# Fitting a minibinder to an arginine-rich face of a four-helix bundle

The surface this binder covers is a mostly helical face of a four-helix bundle protein from an Acidobacteriota bacterium. It combines a hydrophobic patch with many positively charged side chains, chiefly arginines.

Target sequence: MQQTKLTLSGKPFDIHERLLLFACDIVRVTQFLHTRGPIGRRLSYQILDAGTSVGSNVEEADGASSHKDFIAKNRIALKEAKETRFRLRVCQRTRLLSPEFDSVVLESDELVRIIGKIVHNARRNAIANGR

Starting minibinder, 82 residues: QDEDEDEDEQLALLALIIIEFAAENEGNTTIDFDEIMEAFEEFVEEKYPDLSEKLRETLEEYFAEILKNALADGEDNFFANV

The predicted pose of the binder on its target:
Amino acid sequence: MQQTKLTLSGKPFDIHERLLLFACDIVRVTQFLHTRGPIGRRLSYQILDAGTSVGSNVEEADGASSHKDFIAKNRIALKEAKETRFRLRVCQRTRLLSPEFDSVVLESDELVRIIGKIVHNARRNAIANGR
Amino acid sequence: QDEDEDEDEQLALLALIIIEFAAENEGNTTIDFDEIMEAFEEFVEEKYPDLSEKLRETLEEYFAEILKNALADGEDNFFANV
Repeated sequence: MQQTKLTLSGKPFDIHERLLLFACDIVRVTQFLHTRGPIGRRLSYQILDAGTSVGSNVEEADGASSHKDFIAKNRIALKEAKETRFRLRVCQRTRLLSPEFDSVVLESDELVRIIGKIVHNARRNAIANGR
Repeated sequence: QDEDEDEDEQLALLALIIIEFAAENEGNTTIDFDEIMEAFEEFVEEKYPDLSEKLRETLEEYFAEILKNALADGEDNFFANV
């Protein structure tokens, strides 16, 4: 009897699964932006690159060869998550995105916070262990 | 032409300009409305010198409202992703 592994917001507890779902939402966002004319299409490519790379960098961090490599890969993911959040916020505030995507913008902010915590905790552990 | 552009096209252009402006201000932590507005106005003049005066003023007015709302919402600074 397997319990559901979702947060109170309905998102997976597993960060990798959560980031996969986010990448799917990013694809939906970019498909919508593609319909908003040449500028929307240009912005869609920028958001697609950053937004789908977050998950792949977190996945690569799980295969890291060292603690320093783990931190470095998650810092790359954090930077890309922040870029994605900012670009989504800009598109939201300029009304390029319809309100149906407000939840994707909110999720981008949550993912920045989660990944930021991963990096913070990894750095604290490295200092405490002398690594 | 520029004066006949609909609001959606003008806001899309603004979104692109904001993203480019933020990229050139990576690491900037200012939250002062007037300082950010001045920097934005200088950026637009430098990077988009061919915009009509009317369009430029319209984009600056749109940006001012977006910035005012962002700062009021308690976002630490407009460049929070840097």

All structures here are computed, and each change in binding reflects how a structure prediction model scores that variant's interface, with nothing measured.

At the start, binder helix 1 lies across target I39, F86, V90 and T94, with salt bridges to target R42 and R95. Binder helix 3 meets target R93, and the loop after it reaches target F86. Each candidate is made from and compared with the template, meaning the best design so far. Mutations are always in the binder.

## Helix 1 and the C-terminal region

The first candidate, L13I/A22V, changes two helix 1 residues: L13 rests on target I39, and A22 on target F86. The result is a large predicted loss. Both new side chains keep those partners, but binder E7 loses its salt bridge to target R95, and binder L11 and L14 come off target T94. Isoleucine and valine branch close to the backbone and may shift how the helix sits, though neither mutation is tested separately.

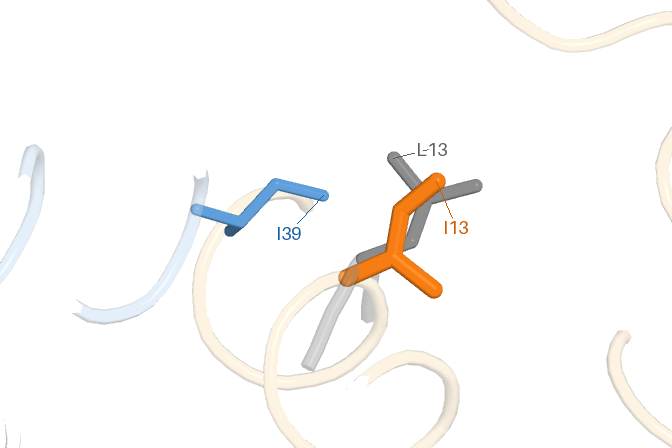
L13I beside target I39, with the old side chain in gray, the new one in orange and the target in blue. Only one of the repeated predictions is pictured each time, with dashes for its possible hydrogen bonds; only those that persist from model to model count as bonds in the text.

I18W enlarges a helix 1 residue that sits against target F86 and V90. This candidate is far inferior by the score. The model cannot place the binder with confidence, so there are no new contacts to read. A plausible explanation is that the rigid indole ring needs more room than this part of the patch offers.

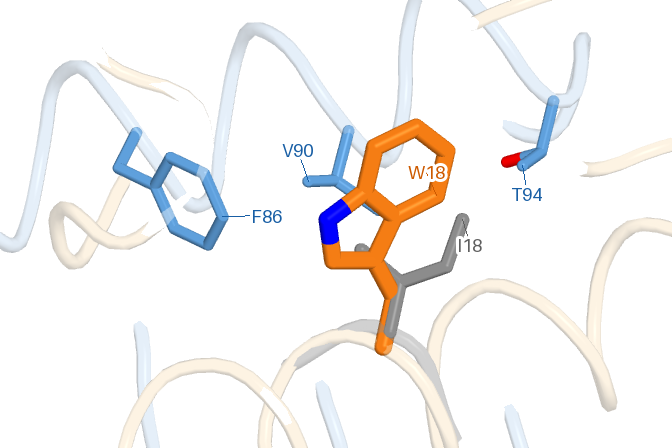
I18W laid onto the template's pose, with target F86, V90 and T94.

E75D/N81A alters the C-terminal loop, where E75 pairs with target R93 and N81 grazes target K82, E83 and F86. A large predicted loss follows. The shorter D75 pairs with target R89 instead, A81 stays in faint contact with target K82 and F86, and binder L16 picks up target I39 and L43. The switch of arginine partner or the missing asparagine amide could be responsible, but the contacts do not settle it.

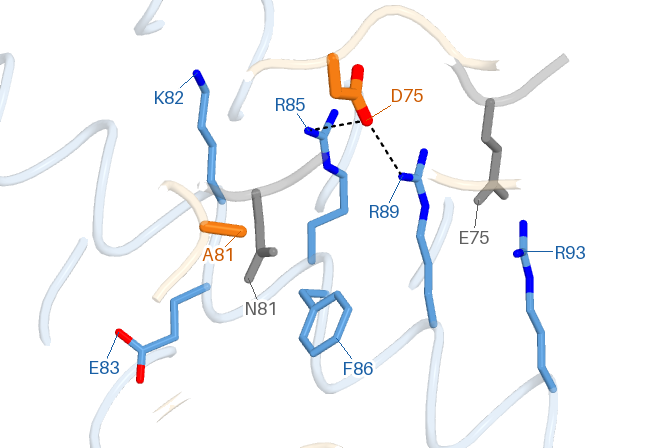
E75D and N81A among target K82, E83, R85, F86, R89 and R93.

In L16Y/D73V, the helix 1 leucine being replaced lies against target R42, and the helix 3 aspartate forms a salt bridge with target R93. By the score, the pair is far inferior to the template, and no reliable binding arrangement emerges. Tyrosine may crowd its site, while valine gives up a negative charge beside an arginine. Either change could account for the result.

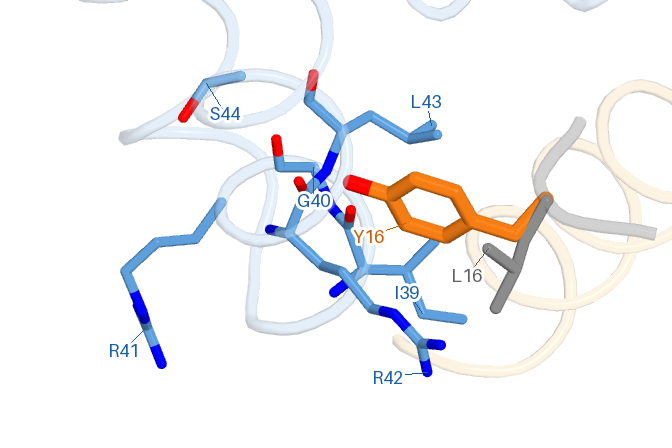
L16Y overlaid on the template's pose, next to target I39, R42, L43 and their neighbors.

L14M/I18T changes L14, which contacts target T94, together with I18 on target F86 and V90. The predicted loss is large, and the binder's position becomes uncertain. Threonine is smaller than isoleucine and would bring a hydroxyl to a nonpolar patch. Taken with I18W, that suggests position 18 needs a medium-sized hydrophobic group, although the methionine may contribute here.

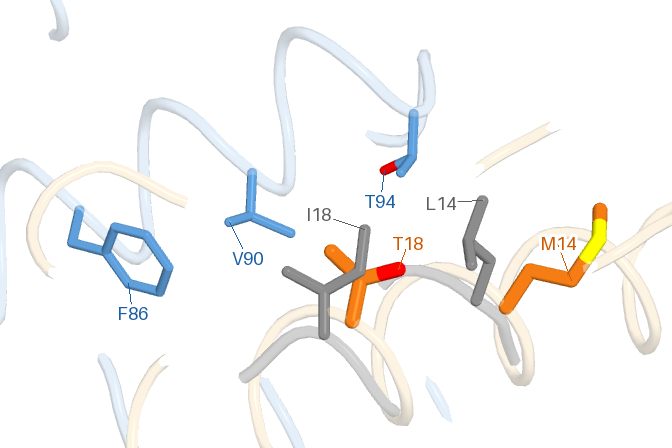
L14M and I18T laid onto the template's pose, with target F86, V90 and T94.

## The arginines around the patch

D8E/A70D involves two marginal contacts: D8 in helix 1 just reaches target R36, and A70 in helix 3 brushes target R93. The candidate is superior by the score and becomes the template, so both mutations carry forward.

E8 now lies against target R36 and forms a salt bridge with it, while D70 pairs with target R89. Binder D73 loses its bridge to target R93. The longer reach of glutamate and the added acid both seem suited to this basic surface, but the gain cannot be assigned to either alone.

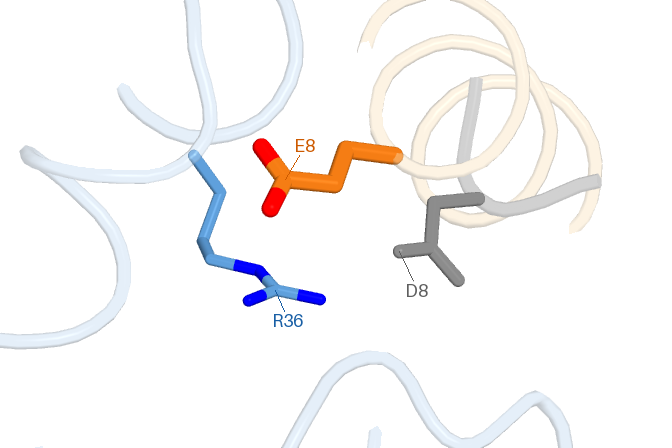
D8E shown with target R36.

E20R reverses the charge of a helix 1 residue that forms a salt bridge with target R42. The outcome is a predicted loss. R20 finds no lasting partner on the target, probably because an attractive pair has been replaced by two positive charges that avoid each other.

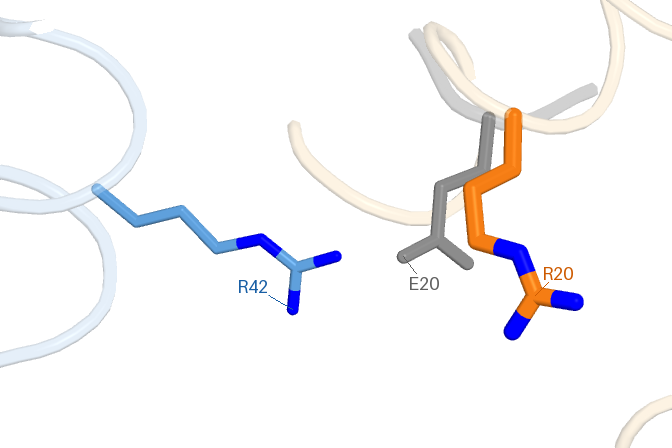
E20R shown with target R42.

D70W replaces the recently introduced aspartate, the partner of target R89, with a large aromatic residue. This is a predicted gain, and the template now carries E8 and W70.

The tryptophan spreads over target F86, R89, V90 and R93, and binder D73 recovers its salt bridge to target R93. An indole can cover hydrophobic side chains and also lie along the carbon chain or flat charged group of an arginine. That broad contact is probably worth more than the exposed ion pair it replaces.

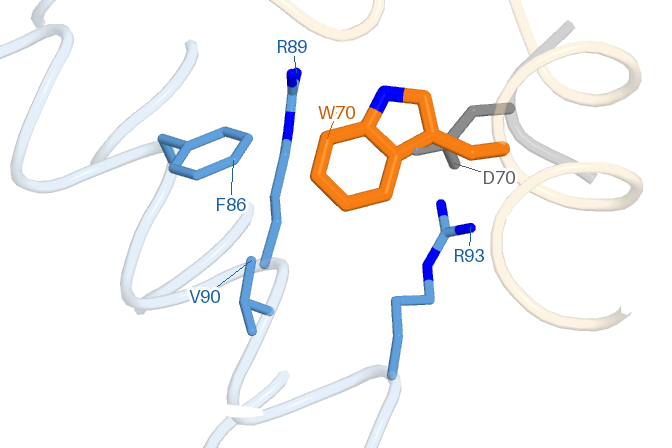
D70W with target F86, R89, V90 and R93, the earlier binder laid onto the new pose.

## Around target F86

W70H/N81Y changes that tryptophan, with its contacts to target F86, R89, V90 and R93, along with loop residue N81, which in this template rests on target F86. The candidate is far inferior by the score. H70 only skims target R93, while Y81 lies against target K82 and F86. The likeliest cause is that the smaller, more polar histidine leaves the tryptophan's site uncovered, though a cost from the tyrosine cannot be excluded.

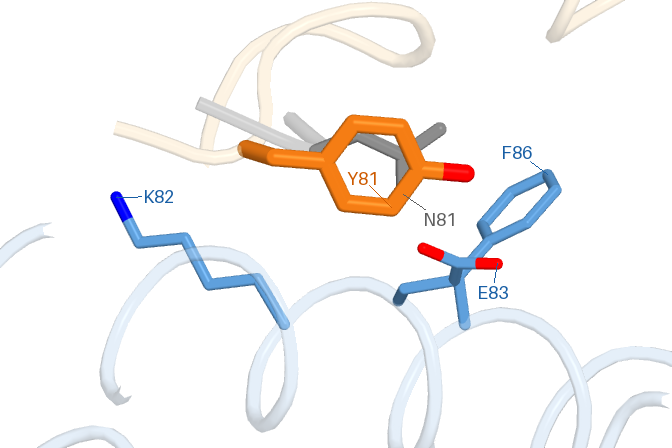
N81Y beside target K82, E83 and F86.

I18W/I31T combines tryptophan at position 18, where isoleucine meets target F86 and V90, with a change to a loop residue that has no consistent target contact. It produces a large predicted loss and no dependable model of the complex. I18W alone does the same on the starting design, so crowding at position 18 is a reasonable inference. Binder positions 18 and 70 both touch target F86 and V90, yet apparently offer very different amounts of room.

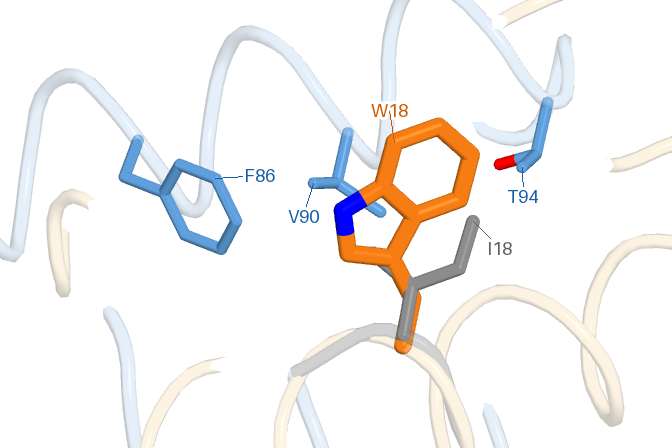
I18W superimposed on the template's pose, near target F86, V90 and T94.

## Along helix 1 and into the loops

E7L removes the charge from a residue early in helix 1 that pairs with target R95. The score puts this candidate far below the template, and the model no longer settles on a placement. Leucine cannot form the salt bridge, but the contacts alone do not establish why the predicted loss is so large.

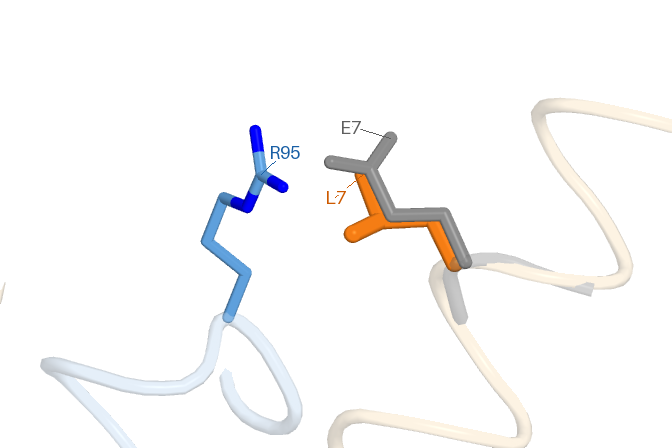
E7L laid onto the template's pose, beside target R95.

E26Y sits in the loop after helix 1, where the glutamate forms a salt bridge with target K79. The score is essentially unchanged, and the template keeps E26. Y26 makes only glancing contact with the lysine. The ion pair therefore seems to add little, as is common where water competes for both charges.

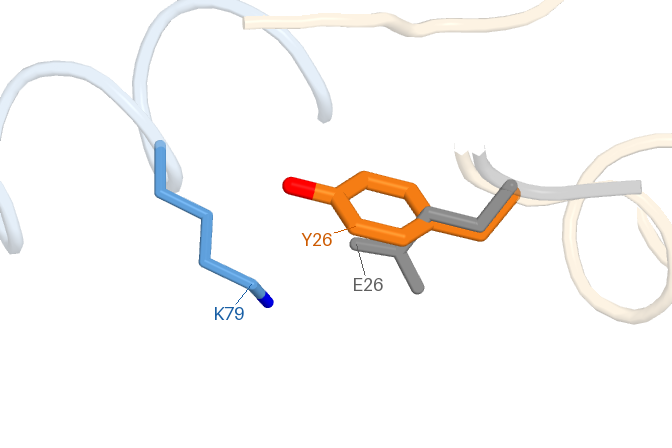
E26Y shown with target K79.

I19D puts an acid in place of a helix 1 isoleucine that lies against target R87 and V90. The predicted loss is large. The binder adopts a different pose, in which D19 contacts target R93 and forms a salt bridge with it. Burying a carboxylate at the original site is probably too costly, even with an arginine nearby. A new salt bridge is weak evidence of progress when the whole binder has moved.

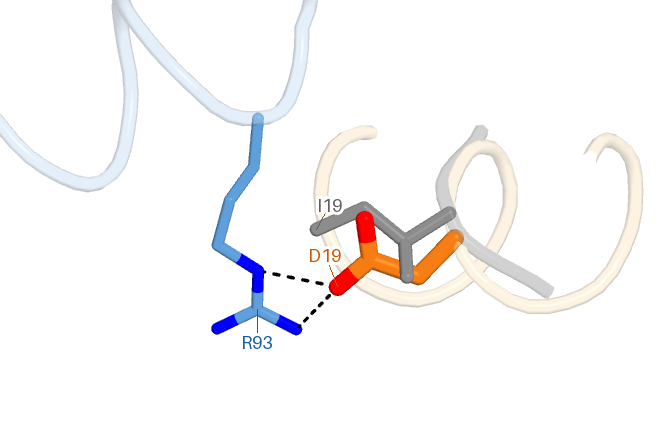
I19D with target R93, the earlier binder laid onto the new pose.

F78K/N81T changes two C-terminal loop residues that both lean on target F86. It is far inferior by the score, with no trustworthy pose to inspect. Lysine would remove an aromatic contact and bring positive charge toward a basic surface, which makes F78K the likelier cause, although N81T is not separated from it.

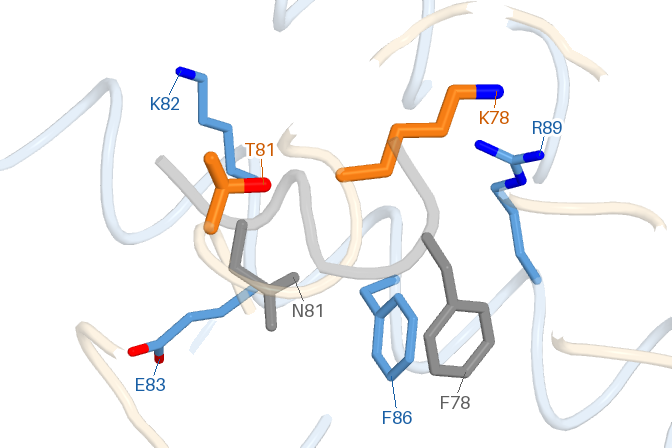
F78K and N81T with target K82, E83, F86 and R89.

## Contacts with target R42, R93 and R95

L16A/N69D trims the helix 1 leucine on target R42 and adds an acid in helix 3, where N69 lightly touches target R93. The candidate is inferior by the score.

D69 does form a salt bridge with target R93, but A16 only grazes target I39 and L43. Binder E7 and E20 lose their bridges to target R95 and R42, binder L11 moves from target T94 to R95 and L96, and binder E8 gains packing against target R36. This pattern suggests that helix 1 resettles, perhaps for lack of the leucine's support, at a cost the new ion pair does not repay.

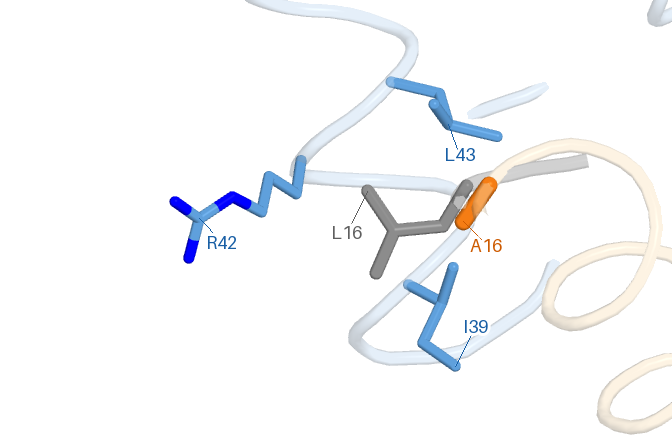
L16A near target I39, R42 and L43.

E7M/D76E replaces the glutamate paired with target R95 and lengthens a loop aspartate that has no regular target partner. The candidate comes out about level by the score, and neither mutation is kept. M7 just brushes target R95, E76 still has no partner, and binder L14 gains contact with target T94.

The salt bridge is thus dispensable in this candidate, so its removal is unlikely to be the whole explanation for E7L. Flexible methionine may fit more easily than branched leucine, or D76E may compensate.

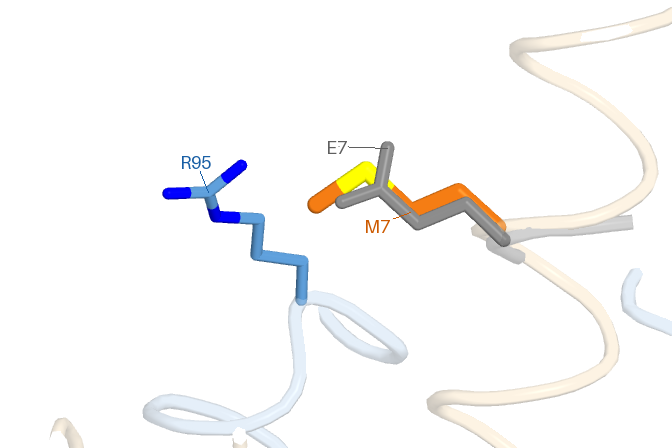
E7M shown with target R95.

I66D swaps a helix 3 isoleucine that lies along target R93 for an aspartate. The result is a large predicted loss, and the binder cannot be positioned reliably. The isoleucine probably uses the nonpolar part of the arginine and may also support the binder's own fold. A short, charged side chain would serve neither role well.

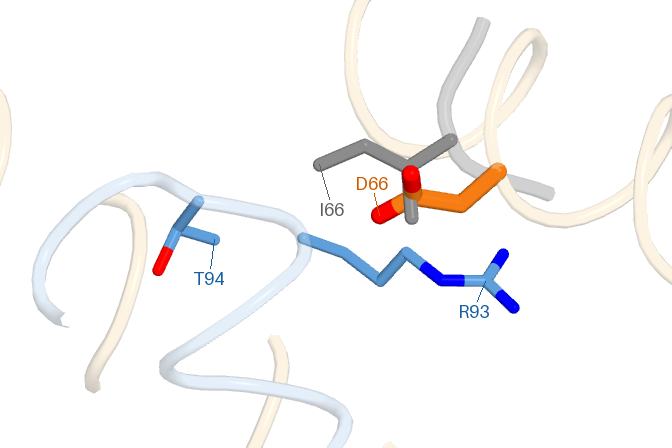
I66D laid onto the template's pose, with target R93 and T94.

## The whole interface

The best design overall is the template produced by D70W. It differs from the starting binder by D8E/A70W and is far superior to it by the score, with a confidently predicted interface.

Final sequence: QDEDEDEEEQLALLALIIIEFAAENEGNTTIDFDEIMEAFEEFVEEKYPDLSEKLRETLEEYFAEILKNWLADGEDNFFANV

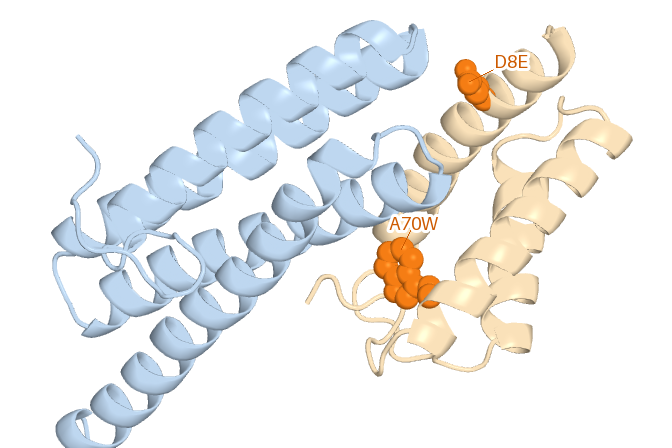
The final complex, with the target in pale blue, the binder in pale orange and the side chains that differ from the start as orange spheres.

The predictions favor close-fitting hydrophobic cover over target F86 and V90 and the neighboring arginines. The clearest case is tryptophan at binder position 70, whose advantage over aspartate is isolated by a single mutation. Medium-sized nonpolar side chains, here isoleucines, are favored at binder positions 18, 19 and 66. Keeping binder L13, L16, a small A22 and an aromatic F78 also looks sensible, though that evidence comes from paired mutations.

Around that patch, the predictions favor acids at selected sites. Binder E20 opposite target R42 is preferred to arginine, and paired mutations give weaker support to binder D73 and E75 opposite target R93. Binder E8 comes from a favorable pair, but its bridge to target R36 is not among the final design's main contacts. Binder E26 is replaceable by tyrosine, while position 7 tolerates methionine, at least alongside D76E, and fares badly with leucine.

For predicted binding, the changes to avoid are extra bulk at binder position 18, positive charge facing the target's arginines, and acids in place of the packed isoleucines at binder positions 19 and 66. On this target, an arginine can be a packing surface as well as a charge, so check which part of it a binder residue touches before choosing the side chain.